Mutational analysis of a nanobody designed against a Neisseriaceae SMI1/KNR4 family protein

A helical tyrosine, lying among acidic side chains and glycine-containing loops, marked the site on the target, an SMI1/KNR4 family protein from Neisseriaceae. The binder was a nanobody (VHH). All structures and outcomes described here were computed, and none was checked by experiment.

Target sequence: MDLIERIRRFFAENEIGETAGTPDTPQDVADIGQMLNLRPNPLYQKIISEFGPCYLGLELYARHRPDDGVIIQTQWFRQAAQDAGLSGYEHFLAIADNGSGDKILLGADSNELFLFAHDSGEILPLAQEYGCAGTLDGLIGEYLEEEENRNGKEDKDAQAV

Starting nanobody: QVQLQESGGGLVQAGGSLRLSCAASGRTSDIKSMGWFRQAPGKEREFVAAVIWKAGSTYNADSVKGRFTISRDNAKNTVSLQMNSLKPEDTAVYYCAASRSRFFSEKYFDYWGQGTQVTVSS

Structure prediction before any mutation:
């Protein structure tokens, strides 16, 4: 099953937990590339175009939400990276925050995710920092599979007396 | 289910140190991160520190960086928070929390301890 179709089915069937946000418009998506002078990752573009800001194992910024959206968060990242003396960072979008102030980064040419550690000014592979697959599609796939397993485990636990 | 039990809170003078511990029991195999939140009276609960369980990577809120150190002991299913150079502003109820997520927003933490009081006198 195509990953976008898996996500679509997950949100359609998930009545209690996380749901899709309001889809970004074609102009919203175009603004990201134009205002940041970069090419956004194709998978990320598909996700925000259909589902908007949403949680799929990470809380994704879309054009305007959450936290003022991906353009503002990427501009913040760029300023922090420049202040840290980094180079080669201009192609990254900051598509999420880890909850401690660090940014999750994604470029256009692969689905590999990186962590910008804002205190040290380092860009580190997310796979190493989290002990996981470390790609956008891998993280989403892991989350979707785990939600299915949790529902089955909870059903068995609920039937135990 | 996962049960979390904190210990180590108390009263300390400014500039002093405390070490909190949290033991996890029950069905812990799905836990991907554990950490600490705190809530001062009249304030929202805020993130303090977390550890990614398998990788061991640690993350701190800006307000405690350089002063607090989170650590884990996988053999005992425990996390600890070493709190140094304590300030009156650190006074709060500290909660141990566990998550099936690697993201540290409060809403993704599924399991919570009862909380332990830390009071820092000036």
């Amino acid at each position: 099953m195509d990953l976008i179709e898996r996500i679509r089915r997950f949100f359609a069937e998930n009545e209690i937990g996380e749901t899709a946000g309001t889809p970004d418009t074609p102009q919203d998506v175009a603004d990201i590339g134009q205002m940041l002078n970069l090419r956004p990752n194709p998978l990320y573009q598909k996700i925000i175009s259909e589902f908007g800001p949403c949680y799929l194992g990470l809380e994704l910024y879309a054009r305007h939400r959450p936290d003022d959206g991906v353009i503002i968060q990427t501009q913040w990242f760029r300023q922090a990276a420049q202040d840290a003396g980094l180079s080669g960072y201009e192609h990254f979008l900051a598509i999420a925050d880890n909850g401690s102030g660090d940014k999750i980064l994604l470029g256009a040419d692969s689905n590999e995710l990186f962590l910008f550690a804002h205190d040290s000014g380092e860009i580190l592979p997310l796979a190493q920092e989290y002990g996981c697959a470390g790609t956008l599609d891998g993280l989403i796939g892991e989350y979707l599979e785990e939600e299915e397993n949790r529902n089955g485990k909870e059903d068995k636990d609920a039937q135990a007396v | 289910q996962v049960q979390l039990q904190e210990s180590g809170g108390g009263l300390v003078q400014a500039g002093g140190s405390l070490r909190l511990s949290c033991a996890a029991s029950g069905r812990t195999s799905d836990i991907k991160s554990m950490g600490w939140f705190r809530q001062a009276p009249g304030k929202e609960r805020e993130f303090v520190a977390a550890v990614i369980w398998k990788a061991g990577s640690t993350y701190n809120a800006d307000s405690v960086k350089g002063r607090f150190t989170i650590s884990r002991d996988n053999a005992k299913n425990t996390v600890s928070l070493q709190m140094n150079s304590l300030k009156p502003e650190d006074t709060a109820v500290y909660y141990c929390a566990a998550s099936r997520s690697r993201f540290f927003s409060e809403k993704y933490f599924d399991y919570w301890g009862q909380g332990t009081q830390v009071t820092v006198s000036s």

Residues were numbered sequentially along each chain, without an antibody numbering scheme. In the starting model, binder Ile52, Ala55 and Tyr59 of CDR2 and Arg102 of CDR3 surrounded that tyrosine, target Tyr130. Binder Phe103 and Phe104, also in CDR3, lay along the target loop containing Asn98. All mutations were made in the nanobody, and each candidate was built from and compared with the working design, the best sequence up to that point.

Ser101Phe/Lys107Gly, both in CDR3, left predicted binding essentially unchanged. The phenylalanine exchanged a hydrogen bond to target Tyr55 for packing against Tyr55 and Tyr143, while the glycine gave up a salt bridge to target Glu59. Binder Arg100 gained a salt bridge to target Glu147. Gains and losses may have cancelled, and the starting sequence was retained.

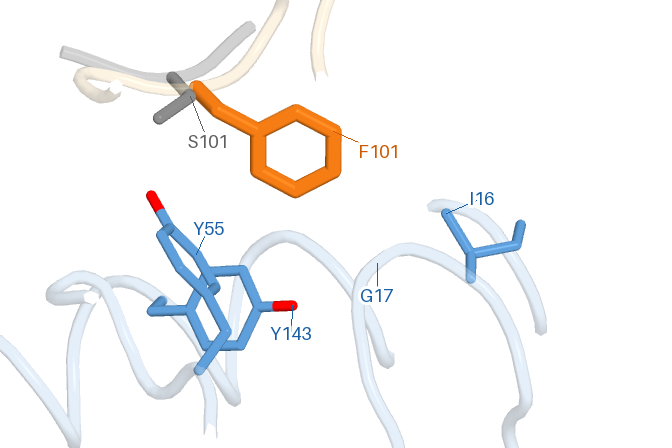
Ser101Phe near target Tyr55 and Tyr143, with the old side chain gray, the new one orange and target residues blue, as in all close-ups. The close-ups each come from a single predicted structure, whose polar contacts are dashed; the text follows the consensus of the predictions, so the two can differ.

Ser101Asn/Phe103Gly was predicted to diminish binding greatly. Asparagine preserved the hydrogen bond to target Tyr55, but glycine only grazed target Asn98, where the phenyl ring had rested against Leu58, Asp97 and Asn98. Removal of the ring, which could also have loosened CDR3, was the likelier cause.

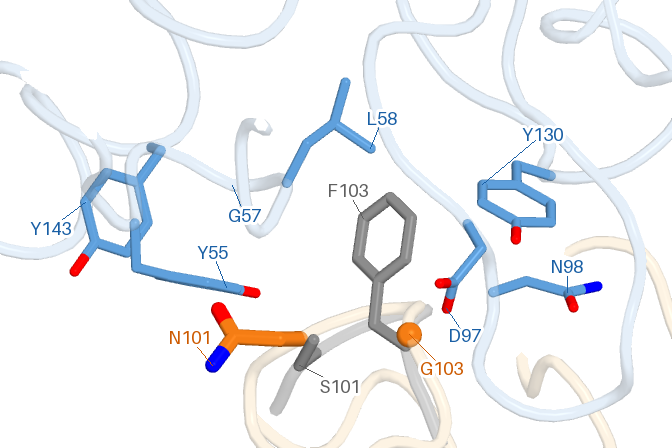
Phe103Gly and Ser101Asn beside target Tyr55, Leu58, Asp97 and Asn98.

With Asp30Gln/Tyr59Glu, computed binding went down sharply, and the complex could not be modelled reliably. Binder Asp30 in CDR1 had made no stable contact, whereas Tyr59 had touched target Leu115 and Tyr130 and hydrogen-bonded to Glu129. A carboxylate there probably sacrificed packing and was repelled by the target glutamate.

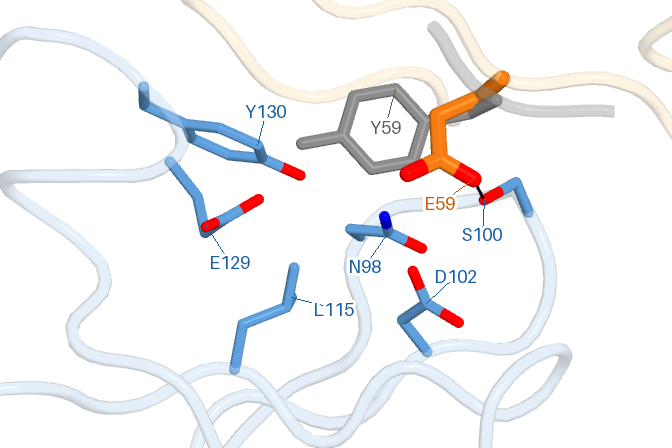
Tyr59Glu with target Leu115, Glu129 and Tyr130.

Ala55Val/Ser101Glu improved predicted binding and became the working design. Valine offered target Tyr130 a larger nonpolar surface than alanine had. Glutamate kept the hydrogen bond to target Tyr55 and added packing against Tyr55 and Tyr143, although it approached the like charge of Glu147. The extra packing may have outweighed that repulsion, but neither mutation was tested alone.

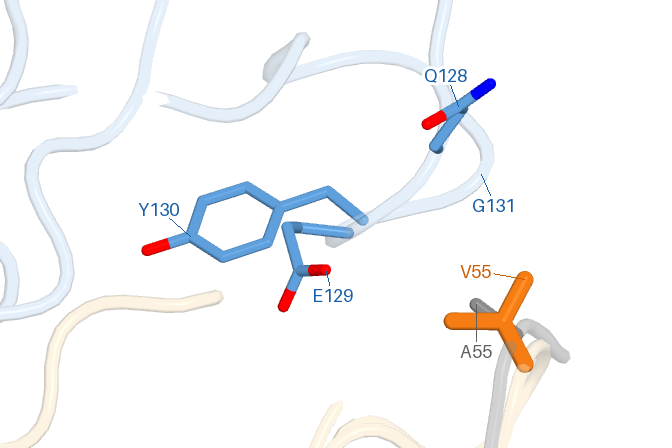
Ala55Val beside target Glu129, Tyr130 and Gly131.

Val55Ile/Ser57His/Phe104Tyr/Lys107Ile greatly reduced predicted binding and gave no dependable placement of the nanobody. Binder Lys107 had no persistent contact in the working design, but Val55 had met target Tyr130, Ser57 the backbone of target Glu129, and Phe104 the target stretch from Asn98 to Ser100. Enlarging all three may have crowded the interface.

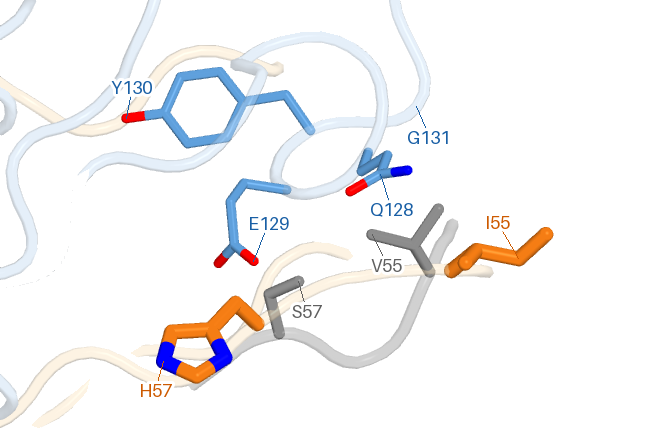
Val55Ile and Ser57His, overlaid on the earlier design's pose, near target Glu129 and Tyr130.

For Val55Gly/Ser57Lys/Arg102Glu/Phe104Ile, computed binding fell steeply, leaving the binding mode uncertain. Binder Arg102 had lain against target Tyr130 and paired with Glu142, so reversing its charge plausibly turned attraction into repulsion. The candidate also lacked the valine that had touched target Tyr130 and the ring that had covered target Asn98 and Gly99.

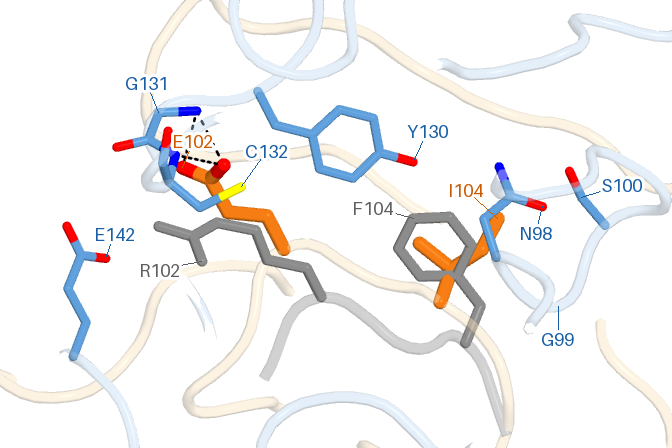
Arg102Glu and Phe104Ile with target Asn98, Gly99, Tyr130 and Glu142.

Ser105Arg/Tyr108Asp, in CDR3, made no appreciable difference to predicted binding and was not kept. Where serine had lacked a steady partner, arginine formed salt bridges with target Glu59, Asp67 and Asp97. Aspartate lost the tyrosine's contacts with target Glu18 but hydrogen-bonded to target Tyr55. Binder Tyr59 also let go of target Leu115 and Glu129, and such losses perhaps offset the new charge pairs.

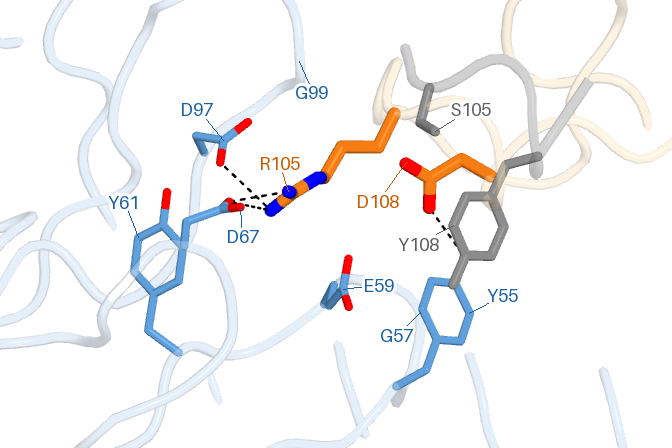
Ser105Arg and Tyr108Asp among target Tyr55, Glu59, Asp67 and Asp97.

Ser105Arg/Lys107Arg was predicted to boost binding and was carried forward. Neither original side chain had held a steady contact in the working design. Binder Arg105 now paired with target Asp67 and Asp97, and binder Arg107 with target Glu18 and Glu59. Long side chains ending in positive guanidinium groups appeared well suited to this cluster of loop carboxylates.

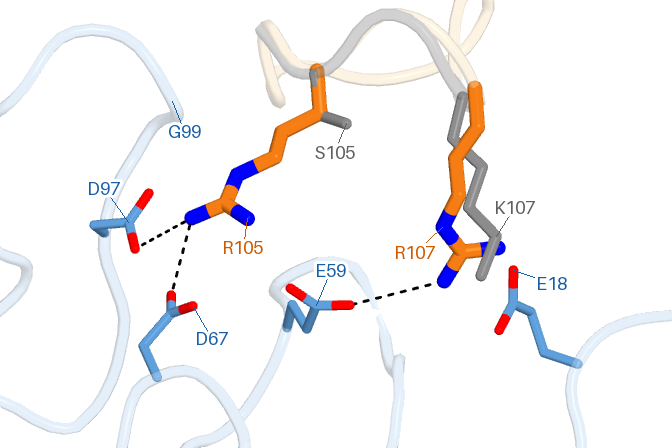
Ser105Arg and Lys107Arg facing target Glu18, Glu59, Asp67 and Asp97.

Phe104Gln/Tyr108Met caused a large drop in computed binding. Glutamine retained the main-chain hydrogen bond with target Asn98 but not the ring's packing against Asn98 and Gly99. Methionine stayed on target Tyr55 but lost the hydrogen bond and packing with Glu18. Binder Phe103 gained nonpolar contacts, apparently too little to make up for the missing rings.

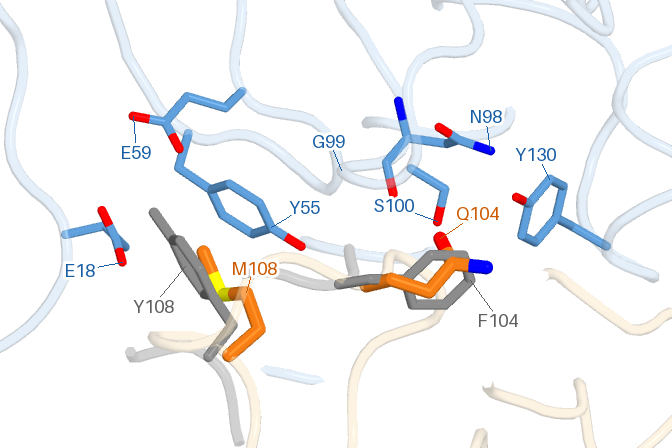
Phe104Gln and Tyr108Met near target Glu18, Tyr55, Asn98 and Gly99.

Predicted binding was reduced by Tyr59Phe/Tyr108Phe. Removing the two hydroxyl groups eliminated hydrogen bonds to target Glu129 and Glu18, respectively, while the rings remained against target Tyr130 and Tyr55. The hydroxyls therefore seemed useful in this design, although the contact with target Leu115 and a salt bridge from binder Lys65 to target Asp119 also disappeared.

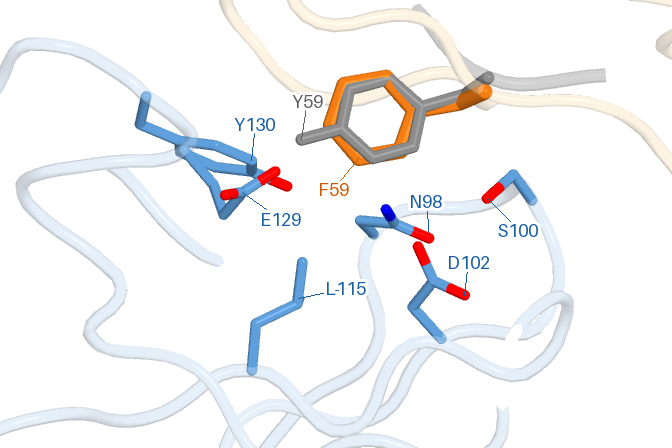
Tyr59Phe beside target Leu115, Glu129 and Tyr130.

Ile52Phe/Arg100Lys/Phe103Lys/Arg107Gln sent computed binding far down, and no trustworthy complex emerged. Binder Phe103 had nestled against target Tyr55, Glu59 and the Asn98 loop, where a lysine might be costly to bury despite the nearby acids. Neutral glutamine could not reproduce the salt bridges of binder Arg107. The changes next to target Tyr130 and Arg150, at binder positions 52 and 100, may also have contributed.

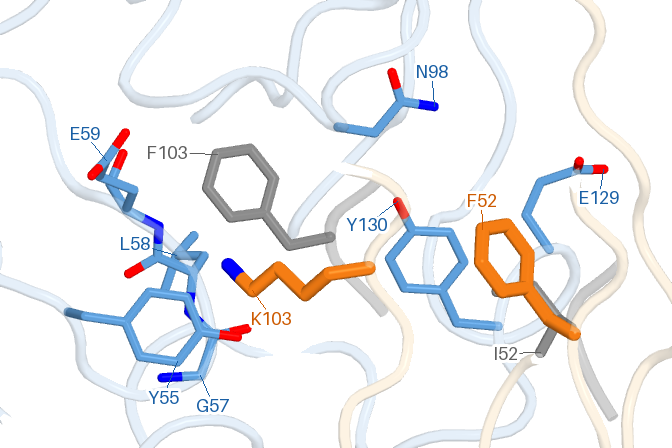
Phe103Lys and Ile52Phe, superimposed on the earlier design's pose, with target Tyr55, Leu58, Asn98 and Tyr130.

Tyr59Arg/Tyr108Ser was predicted to diminish binding severely. Arginine formed salt bridges with target Asp102 and Glu129 but abandoned the packing against Leu115 and Tyr130. Serine scarcely reached target Tyr55 and made no contact with Glu18. Added charge pairing evidently did not compensate for the combined losses, even on this acidic surface.

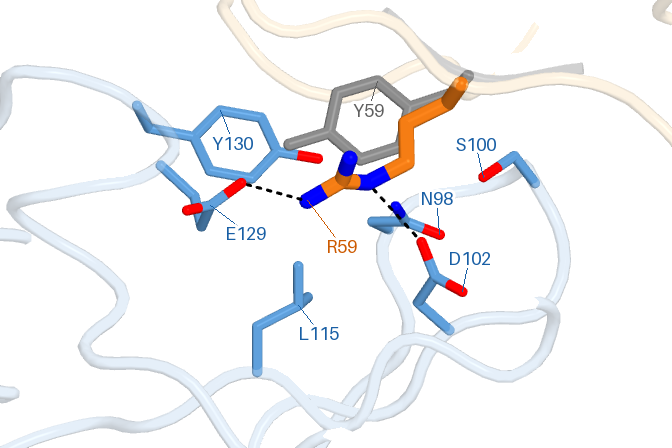
Tyr59Arg among target Asp102, Leu115, Glu129 and Tyr130.

With Ser57Asn/Arg102Tyr/Tyr108Asp/Asp110Gly, computed binding went up, and all four mutations entered the working design. Binder Arg102 had by then been touching only target Tyr130; tyrosine also reached Cys132 and Leu139 and hydrogen-bonded to Glu142, seemingly a good match for a nonpolar patch with an acidic edge. Binder Asn57 bonded to the side chain of target Glu129 as well as its backbone. Binder Asp108 traded contacts with target Glu18 for a hydrogen bond to Tyr55, and position 110 had no stable contact before or after. These gains presumably outweighed hydrogen bonds lost by binder Tyr59 and Glu101, but no single mutation could be credited.

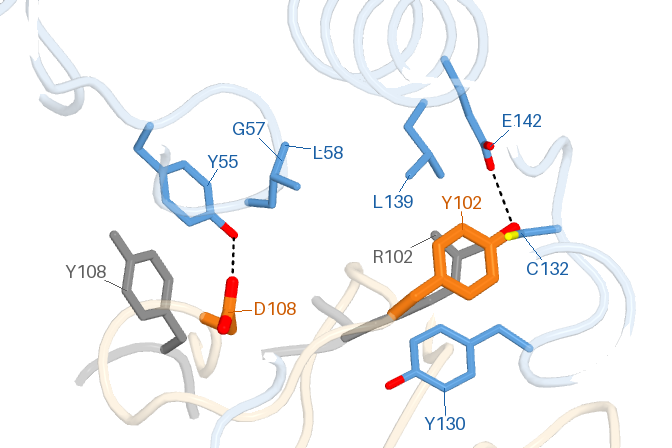
Arg102Tyr and Tyr108Asp with target Tyr55, Tyr130, Cys132, Leu139 and Glu142.

Lys54Arg/Phe104Leu lowered predicted binding. In CDR2, arginine made the same hydrogen bond to the backbone of target Gly131 as lysine had. Leucine kept the main-chain bond to target Asn98 and still touched Gly99, but no longer lay against Asn98 or Ser100. A branched side chain probably covered this loop less well than a flat ring.

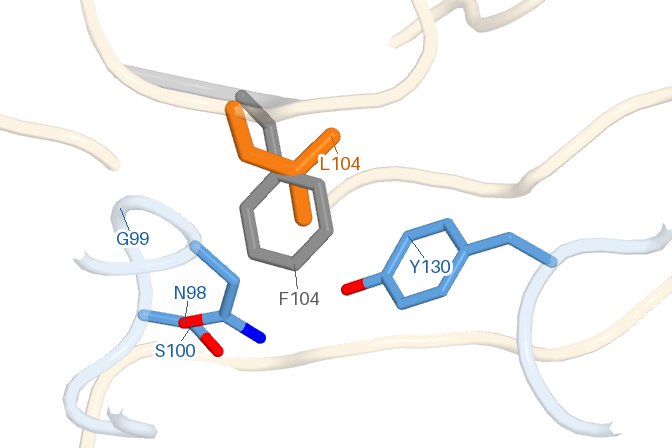
Phe104Leu against target Asn98, Gly99 and Ser100.

A large reduction in predicted binding followed Lys54His/Val55Ile/Phe104Leu/Asp108Arg. Histidine bonded to the backbone of target Tyr130 instead of Gly131, isoleucine remained on Tyr130, and leucine again covered less of the Asn98 loop. Arginine gained a salt bridge to target Glu18 but lost the hydrogen bond to Tyr55. Binder Lys32 and Asn57 also lost polar contacts, so the cost may have been spread across the interface.

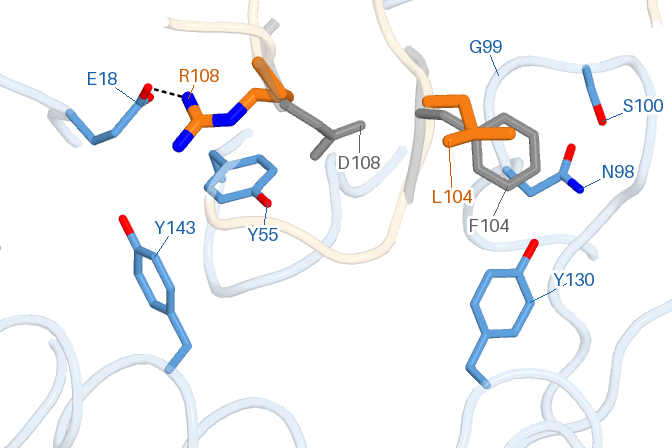
Phe104Leu and Asp108Arg near target Glu18, Tyr55, Asn98 and Gly99.

Tyr102Gln/Phe104Asp was predicted to diminish binding drastically, with no reliable pose to inspect. The two rings had covered the target patch around Tyr130 and the target loop around Gly99. Smaller polar side chains probably forfeited much of that packing, and aspartate added negative charge near target Asp97 and Asp102.

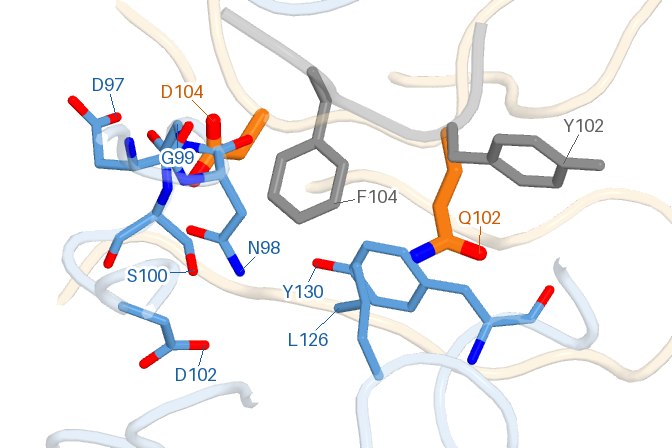
Tyr102Gln and Phe104Asp, placed on the earlier design's pose, with target Asp97, Asn98, Asp102 and Tyr130.

Computed binding dropped steeply with Tyr59Thr/Glu101Tyr/Tyr102Arg/Phe104Gln. Threonine lost target Tyr130 and merely brushed Ser100, while glutamine kept only the main-chain bond to target Asn98. Arginine paired with target Glu142 and Glu146 but left Tyr130 and Leu139. The new tyrosine lay against target Tyr55 and Tyr143 and removed a like-charge encounter, apparently not enough to balance the aromatic packing lost elsewhere.

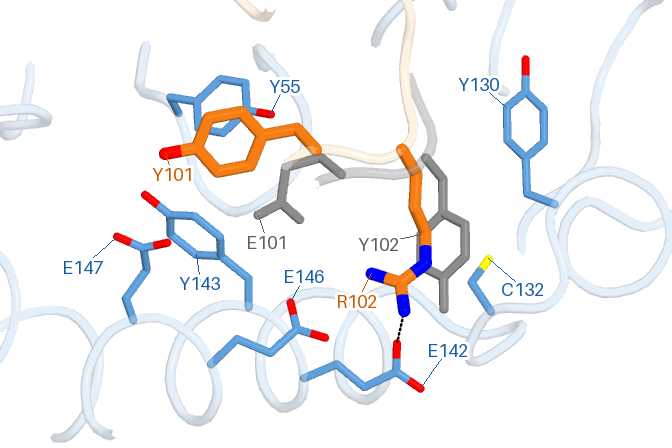
Tyr102Arg and Glu101Tyr beside target Tyr55, Cys132, Glu142, Tyr143 and Glu146.

Arg105Ile/Arg107Lys reduced predicted binding. Lysine maintained the salt bridges to target Glu18 and Glu59, whereas isoleucine touched only target Gly99 in place of the arginine's bridges to Glu59, Asp67 and Asp97. Loss of the positive charge at binder position 105 was the more plausible explanation.

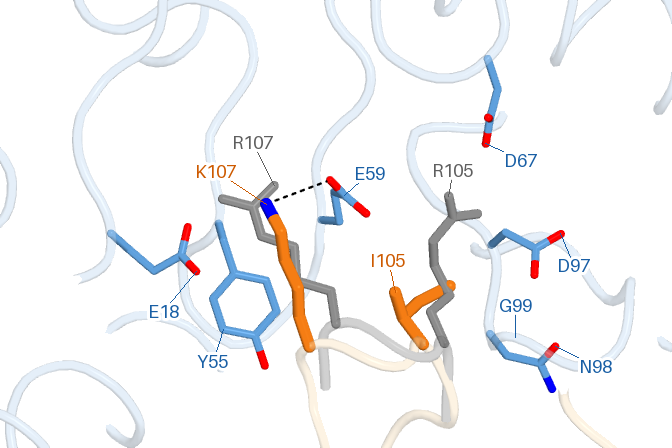
Arg105Ile and Arg107Lys among target Glu18, Glu59, Asp67, Asp97 and Gly99.

The best design overall carried Ala55Val/Ser57Asn/Ser101Glu/Arg102Tyr/Ser105Arg/Lys107Arg/Tyr108Asp/Asp110Gly. Its predicted binding was greatly improved over the start, and its interface was modelled with confidence.

Final nanobody: QVQLQESGGGLVQAGGSLRLSCAASGRTSDIKSMGWFRQAPGKEREFVAAVIWKVGNTYNADSVKGRFTISRDNAKNTVSLQMNSLKPEDTAVYYCAASREYFFRERDFGYWGQGTQVTVSS

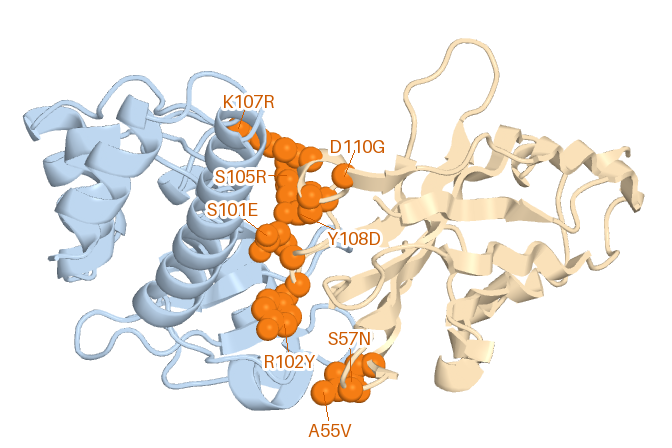
The final complex, with the target pale blue, the binder pale orange and side chains that differ from the start as orange spheres.

Taken together, the predictions favored an aromatic center in CDR3 with positive charge beside it, although mutations always came in groups and individual roles remained inferences. Binder Tyr102 covered target Tyr130, Cys132 and Leu139, binder Phe103 reached target Leu58, Ile104 and Leu139, and binder Phe104 lay over the target's Asn98 loop. Arginines at binder positions 105 and 107 matched the acidic cluster of target Glu18, Glu59, Asp67 and Asp97.

Around this center, the models favored Ile52, Val55 and Tyr59 in CDR2 against target Tyr130, with a small hydrogen-bonding residue at binder position 57 for target Glu129. Binder position 101 tolerated varied side chains, and position 108 accepted tyrosine or aspartate, each able to rest against target Tyr55 while making a hydrogen bond. The changes to avoid, according to the predictions, were replacing binder Tyr59, Phe103 or Phe104, putting glutamate or glutamine at position 102, and removing the charge from Arg105 or Arg107. New salt bridges did not rescue computed binding in candidates that had given up the ring at binder position 59 or 104.